The target is a biotin/lipoyl-containing protein from Phytoplasma, possibly a single domain of it.

Target sequence: MVELRFTDIGEGVNEGEITRIFYTEGKEVNEGVDLIEVETDKATVPISSPITGKIIKIFVKEGDKVEVGDLLLTIE

Starting binder sequence: SLEPTPEDEARFEEFLRVVERRDPELYEEVRREGWIDNDDGAKNYFRMFLRQGVSVDLALRALRVYLRQYRRYRAARRAAARAQ

Co-folded model of the target and the binder:
């Protein structure tokens, strides 16, 4: 089981807002597909699946504020 | 934690030696992105992934995904800056 967490890709701003969640729990996804979109003060950042697998649980919803290190979803 | 620890650094350095040995082209991508000599949030994102104890084969495949995301993020930032 792989945990997908939010991290800031540069610049020291450690938070964002979930703007889109592309799939639901139980969906099979290939590595490299976008799973979640997060808006930061620097840019909108897609977060892609690092593995091919099934989405087991999603811990966030659109509109949620997140900080670096927050758990977004799990993939198995 | 959110900050890289000495253990995170050692794990990443050990992994880089595997990348260089097994996939020299991927290693060159890591070098081009500056992840060998510099620290940044994207590198830390991959190091947090490695904390999970995934297999070497899985980590090698995931590294390509993380590098692509990093390039996409930089492109999005450049576009946002031009729009301002």
């Amino acid at each position: 089981m792989v945990e997908l967490r939010f991290t800031d890709i540069g610049e020291g701003v450690n938070e964002g807002e979930i703007t889109r969640i592309f799939y639901t729990e139980g969906k099979e996804v290939n590595e490299g597909v976008d799973l979640i979109e997060v808006e930061t003060d620097k840019a909108t950042v897609p977060i892609s699946s690092p593995i091919t697998g099934k989405i087991i649980k999603i811990f966030v919803k659109e509109g949620d504020k997140v900080e670096v290190g927050d758990l977004l979803l799990t993939i198995e | 934690s959110l900050e890289p620890t000495p253990e995170d650094e050692a794990r990443f350095e050990e992994f880089l030696r595997v990348v260089e040995r097994r996939d020299p082209e991927l290693y060159e991508e890591v070098r081009r992105e500056g992840w060998i000599d510099n620290d940044d949030g994207a590198k830390n994102y991959f190091r947090m992934f490695l904390r999970q104890g995934v297999s070497v084969d899985l980590a090698l495949r995931a590294l390509r995904v993380y590098l692509r995301q990093y390039r996409r993020y930089r492109a999005a930032r450049r576009a946002a800056a031009r729009a301002q």

All structures and shifts in binding described here are computed predictions, and none has been checked by experiment.

How does the starting binder respond to R61W + R77N + A80K?

The result is a large predicted loss, with no reliable bound pose. Both arginines, on binder helix 4, originally form salt bridges: R61 with target E31 and R77 with target E11. Neutral replacements cannot keep these pairings, which may outweigh anything happening at position 80, at the edge of target K42.

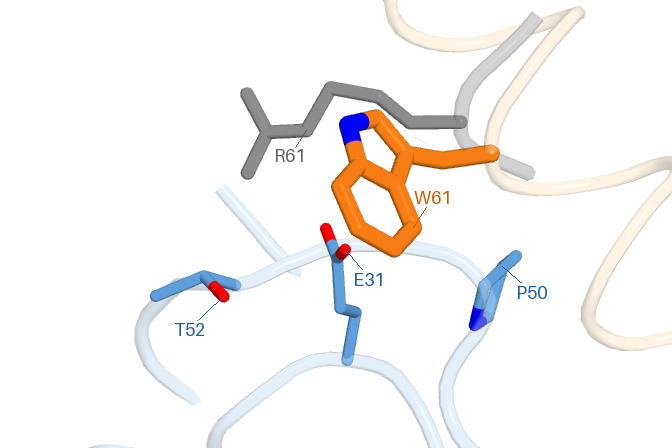
R61W overlaid on the earlier pose near target E31, P50 and T52, with the old side chain gray, the new one orange and target residues blue. Throughout, dashed lines are the polar contacts of just the one model drawn; the text follows the consensus of the predictions, so the two can differ.

What does R61E do alone?

It brings a predicted loss. The salt bridge to target E31 gives way to neighboring negative charges, and binder R68 loses its hydrogen bond to the target's G32 backbone. Position 61 appears to favor a positive charge.

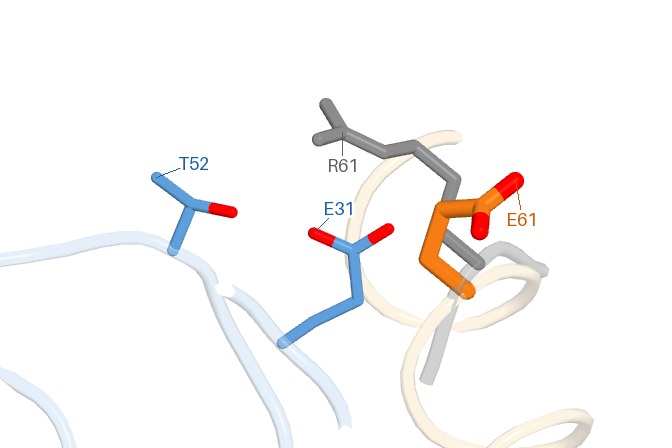
R61E beside target E31 and T52.

What follows from Q69M + R72G + A81R, all in helix 4?

This round yields a predicted gain and becomes the best design so far. M69 trades glutamine's hydrogen bond to the target's S48 backbone for packing against I47 and S48. G72 gives up the salt bridge to target D34 and contact with P46, while R81 forms a new bridge to E11. Binder Y73 and R77 also acquire hydrogen bonds to the target backbone. Nonpolar packing and extra charge pairing plausibly repay what is surrendered, though their shares cannot be separated.

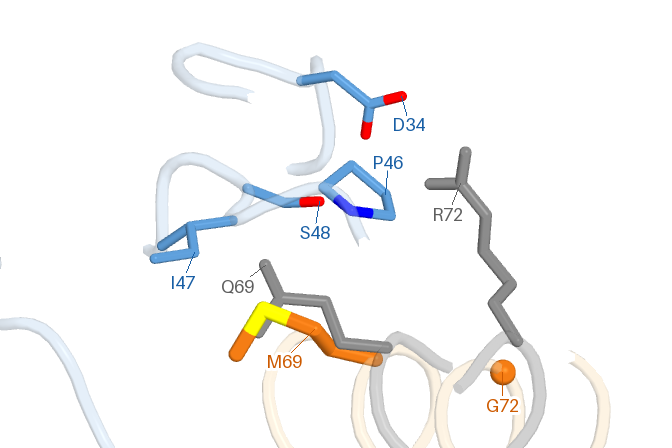
Q69M and R72G near target D34, P46, I47 and S48.

How does P4M + F46M + Y66F compare with that design?

Predicted binding is essentially unchanged, so nothing is kept. Binder positions 4 and 46 have no lasting target contact before or after, and F66 rests on target P50 as tyrosine does, suggesting the hydroxyl is dispensable. Binder Y45 shifts from target R5 toward T7 and I9, while binder L2 leaves target V68.

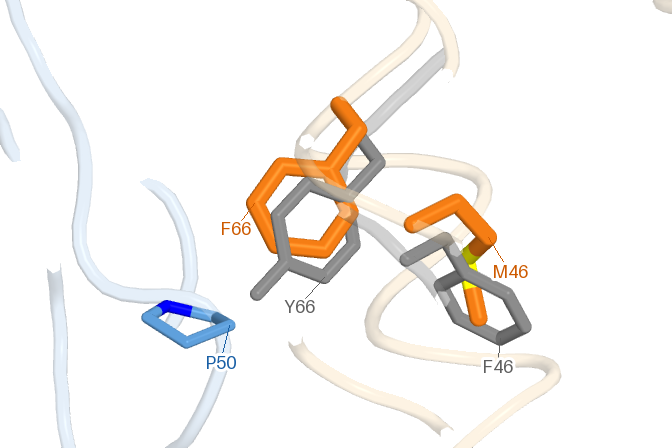
Y66F and F46M, with target P50.

What about Y45I + A62L + R77W?

A large loss is predicted, and no dependable complex emerges. In the best design so far, Y45 on helix 3 lies against target R5 and T7 and hydrogen-bonds to the R5 backbone, which isoleucine's side chain cannot do. Tryptophan removes R77's charge pairing with target E11, and leucine may crowd the spot where A62 meets target P50.

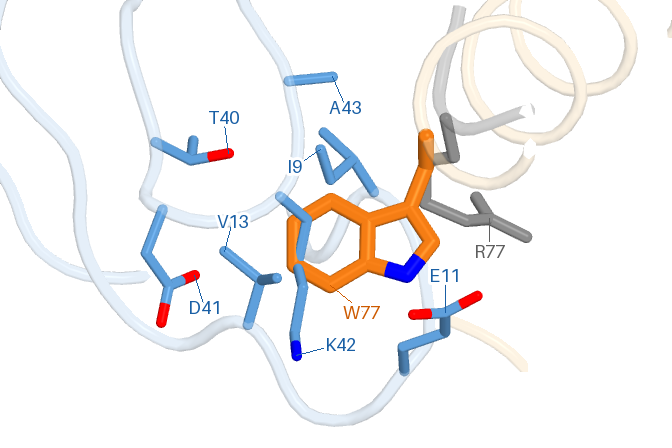
R77W overlaid on the earlier pose near target I9, E11, K42 and A43.

Where does L2S + M69T + Y73F lead?

It leads to a large predicted loss, with the binder's placement uncertain. The binder's loop residue L2 normally touches target V68 and G69, and M69 covers I47 and S48. Smaller, polar replacements probably weaken both patches. F73 also lacks the hydroxyl that lets tyrosine bond to the target's P46 backbone.

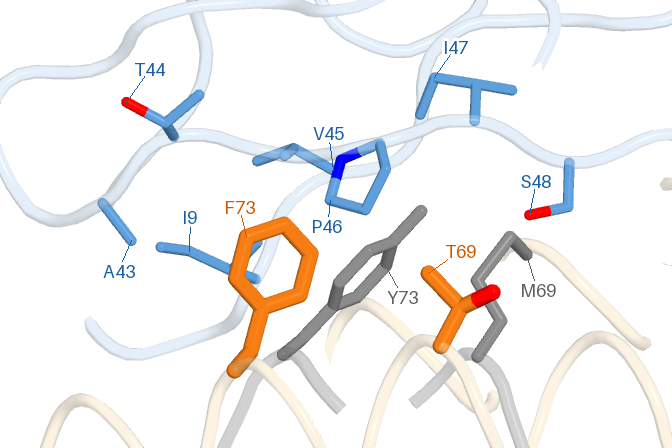
Y73F and M69T near target I9, V45, P46, I47 and S48.

What is the effect of A62Y + M69L + A80Y?

The predicted loss is large, leaving no trustworthy pose. Tyrosine may be too bulky where A62 meets target P50, and branched leucine may fit target I47 and S48 less well than flexible methionine. A80 only grazes target K42. Any of these changes could contribute.

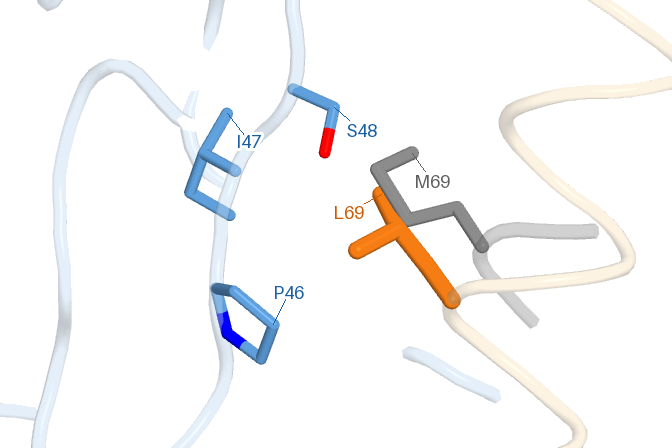
M69L beside target P46, I47 and S48.

How does helix 4 take L58E + L63A + V65I?

This round gives a large predicted loss without a settled binding position. L58E puts a charge where leucine meets the nonpolar target I51, a likely cost. V65I enlarges a residue fitted against target E31, G32 and P50. L63 has no regular target contact, so any effect of shrinking it may come through the binder's fold.

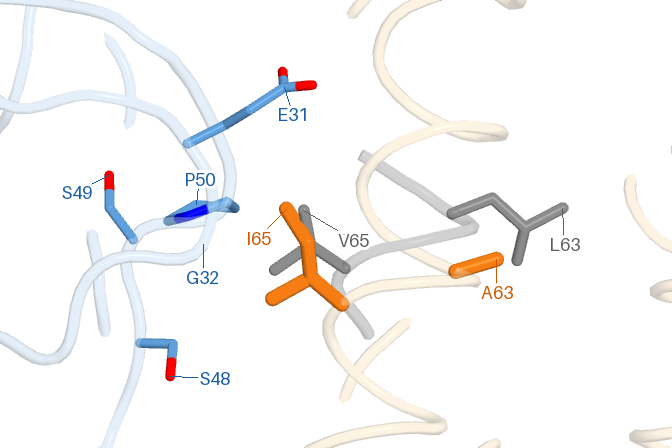
V65I and L63A, with target E31, G32, S48, S49 and P50.

What happens with M48V + V65I + R77Y?

A large predicted loss follows, although a bound pose survives. V48 on helix 3 no longer reaches target R5, and I65 keeps target G32 and P50 but loses E31. Y77 still lies against target E11 and K42, but without arginine's salt bridge or its hydrogen bond to the I9 backbone. Packing alone seems a poor substitute there, though the other changes may share the cost.

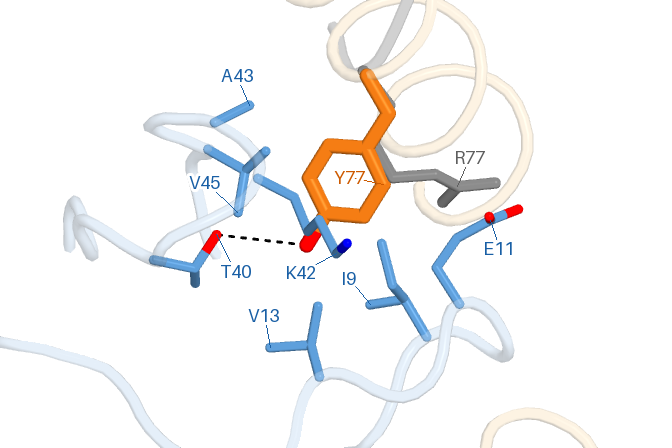
R77Y near target I9, E11, K42 and A43.

How does A62L + Y66K + R77M fare?

It incurs a large predicted loss, and the complex cannot be modelled with confidence. Binder A62 and Y66 both contact target P50, so extra bulk and a charged lysine may disturb that nonpolar patch. Methionine has much of arginine's reach but no charge to offer target E11.

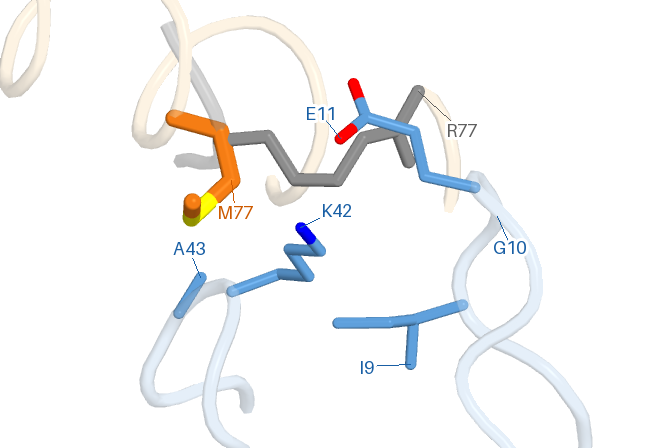
R77M overlaid on the earlier pose near target I9, G10, E11, K42 and A43.

What comes of F46M + Y66F + R68S?

The combination earns a predicted gain and is carried forward as the best design so far. F66 stays on target P50, M46 remains out of contact, and S68 gives up only a faint touch on target G32. Binder M48 gains contact with target T7 and binder Y70 with I9, while Y45 loses its packing on R5. F46M + Y66F made no predicted difference alongside P4M, which hints that R68S helps, perhaps indirectly, but it is never tried alone.

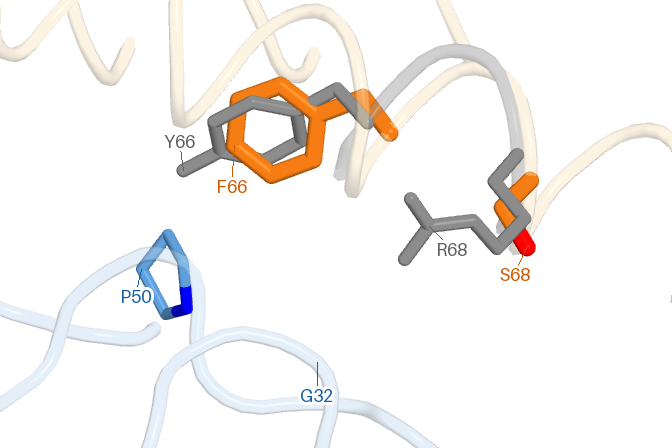
Y66F and R68S near target G32 and P50.

What does A62F + Y70W + R81D do to this design?

The outcome is a large predicted loss, with no convincing pose. D81 replaces the salt bridge to target E11 with a likely repulsion. W70 lacks the hydroxyl of Y70, which bonds to the target's D8 backbone while the ring touches I9. F62 again adds bulk against target P50.

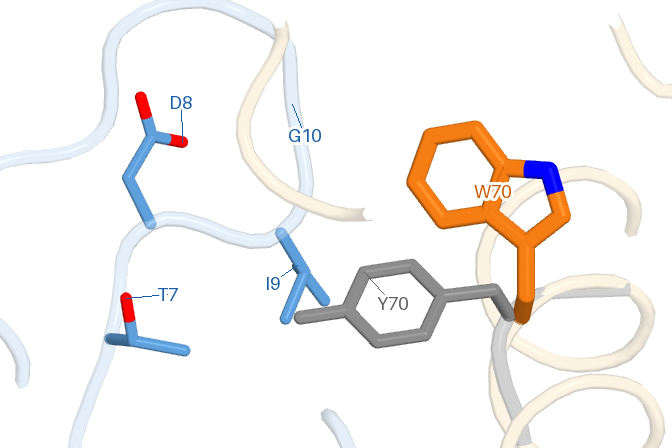
Y70W near target T7, D8, I9 and G10.

And L58A + Y73F + A80L?

Here there is a predicted loss, with the binder still docked. A58 falls short of target I51, and F73 keeps target I9 and V45 but loses its packing and hydrogen bond at P46. Binder Y70 also lets go of target D8 and I9. L80 now rests against target K42, apparently too little to compensate.

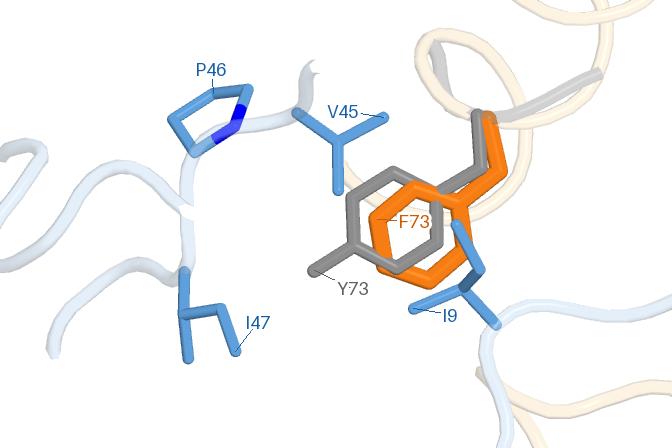
Y73F near target I9, V45, P46 and I47.

What results from L2Q + F49D + Q52S?

The prediction is a large loss and an unresolved pose. F49, on helix 3, covers the nonpolar target residues V2, P50 and I51, where aspartate is probably costly to bury. Serine may be too short to keep Q52's hydrogen bond to the target's E3 backbone, and L2Q makes the contact at target G69 more polar.

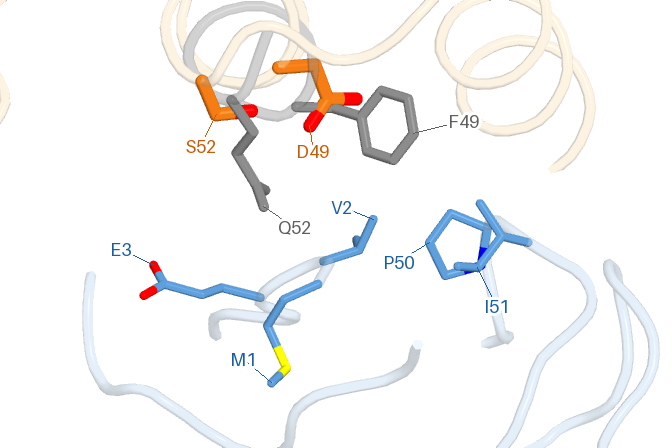
Q52S and F49D overlaid on the earlier pose near target M1, V2, E3, P50 and I51.

What does V30A, in helix 2, do on its own?

It produces a predicted gain and becomes the best design so far. Neither side chain holds a target contact, so there is no direct explanation, though the binder may settle differently. Binder D40 gains a backbone-to-backbone hydrogen bond with target E11, N44 meets T7, and Y45 moves its hydrogen bond from R5 to T7. Binder Y70 and Y73 lose their bonds to the target's D8 and P46 backbones.

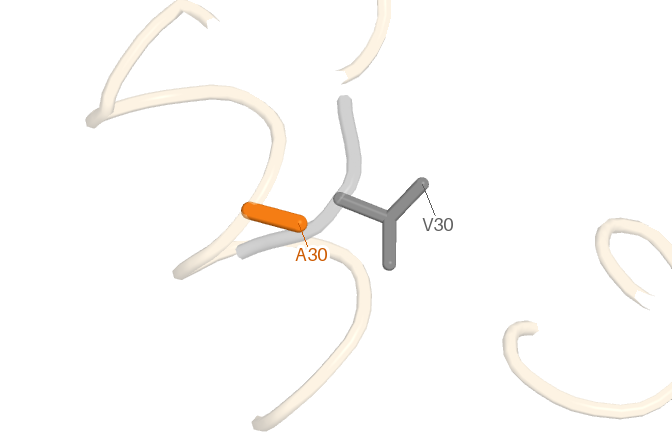
V30A, with no target residue close enough to be drawn.

How does G41Q + M48P + A76D turn out?

It shows a large predicted loss, with no secure placement on the target. Proline removes M48's reach to target R5 and T7 and may distort helix 3. The binder's loop residue G41 skims target D8 to G10, and A76 skims A43 to V45, so larger polar side chains may not fit.

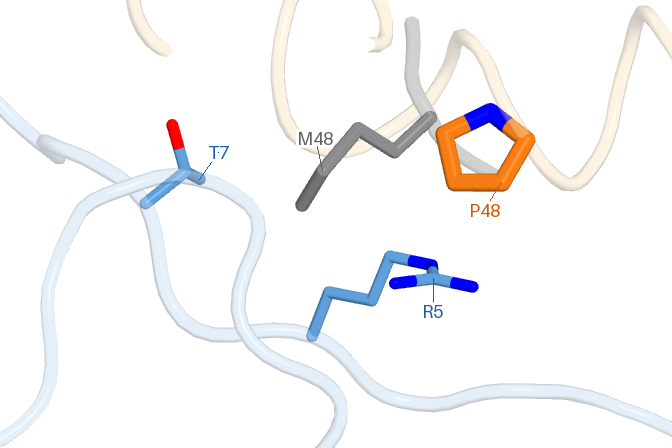
M48P overlaid on the earlier pose near target R5 and T7.

What is the effect of D40N + A62Y + R77W?

Again the predicted loss is large and the pose unreliable. N40 removes a negative charge near target D8, which might help, but W77 forfeits the salt bridge to target E11 and probably the hydrogen bond to the K42 backbone. Y62 puts a large ring where alanine just reaches target P50.

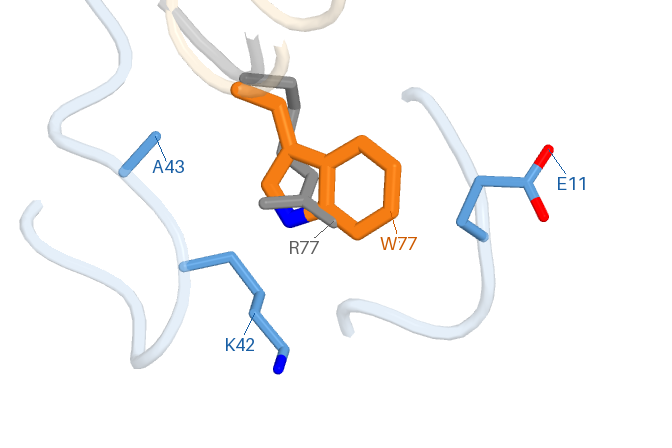
R77W near target E11, K42 and A43.

The best design overall carries V30A + F46M + Y66F + R68S + Q69M + R72G + A81R, a large predicted gain over the start with a confidently modelled interface.

Final binder sequence: SLEPTPEDEARFEEFLRVVERRDPELYEEARREGWIDNDDGAKNYMRMFLRQGVSVDLALRALRVFLSMYRGYRAARRAARRAQ

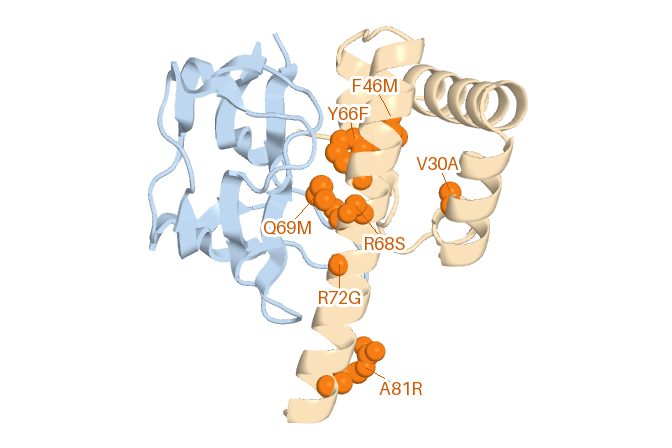
The final complex, with the target pale blue, the binder pale orange and side chains that differ from the start as orange spheres.

For this target, the predictions favor a nonpolar center flanked by positive charges, supplied mainly by binder helices 3 and 4. Binder F49, L58, V65 and an aromatic residue at 66 cover the patch around target P50 and I51, while M69 lies on I9, I47 and S48. Binder R61 pairs with target E31, and R77 and R81 with E11. Tyrosines at binder positions 45, 70 and 73 gather around target I9, with Y45 and Y73 adding hydrogen bonds. Binder M48 reaches target R5 and T7, and Q52 bonds to the E3 backbone.

The predictions disfavor acidic residues facing target E31 or E11, neutral replacements for binder R77, charges on the nonpolar patch, bulk at binder position 62 and proline at 48. Most of these warnings are inferred from combined changes, and only R61E is isolated. Binder R68 and R72 appear expendable, and V30A shows that a position away from the interface can also deliver a predicted gain.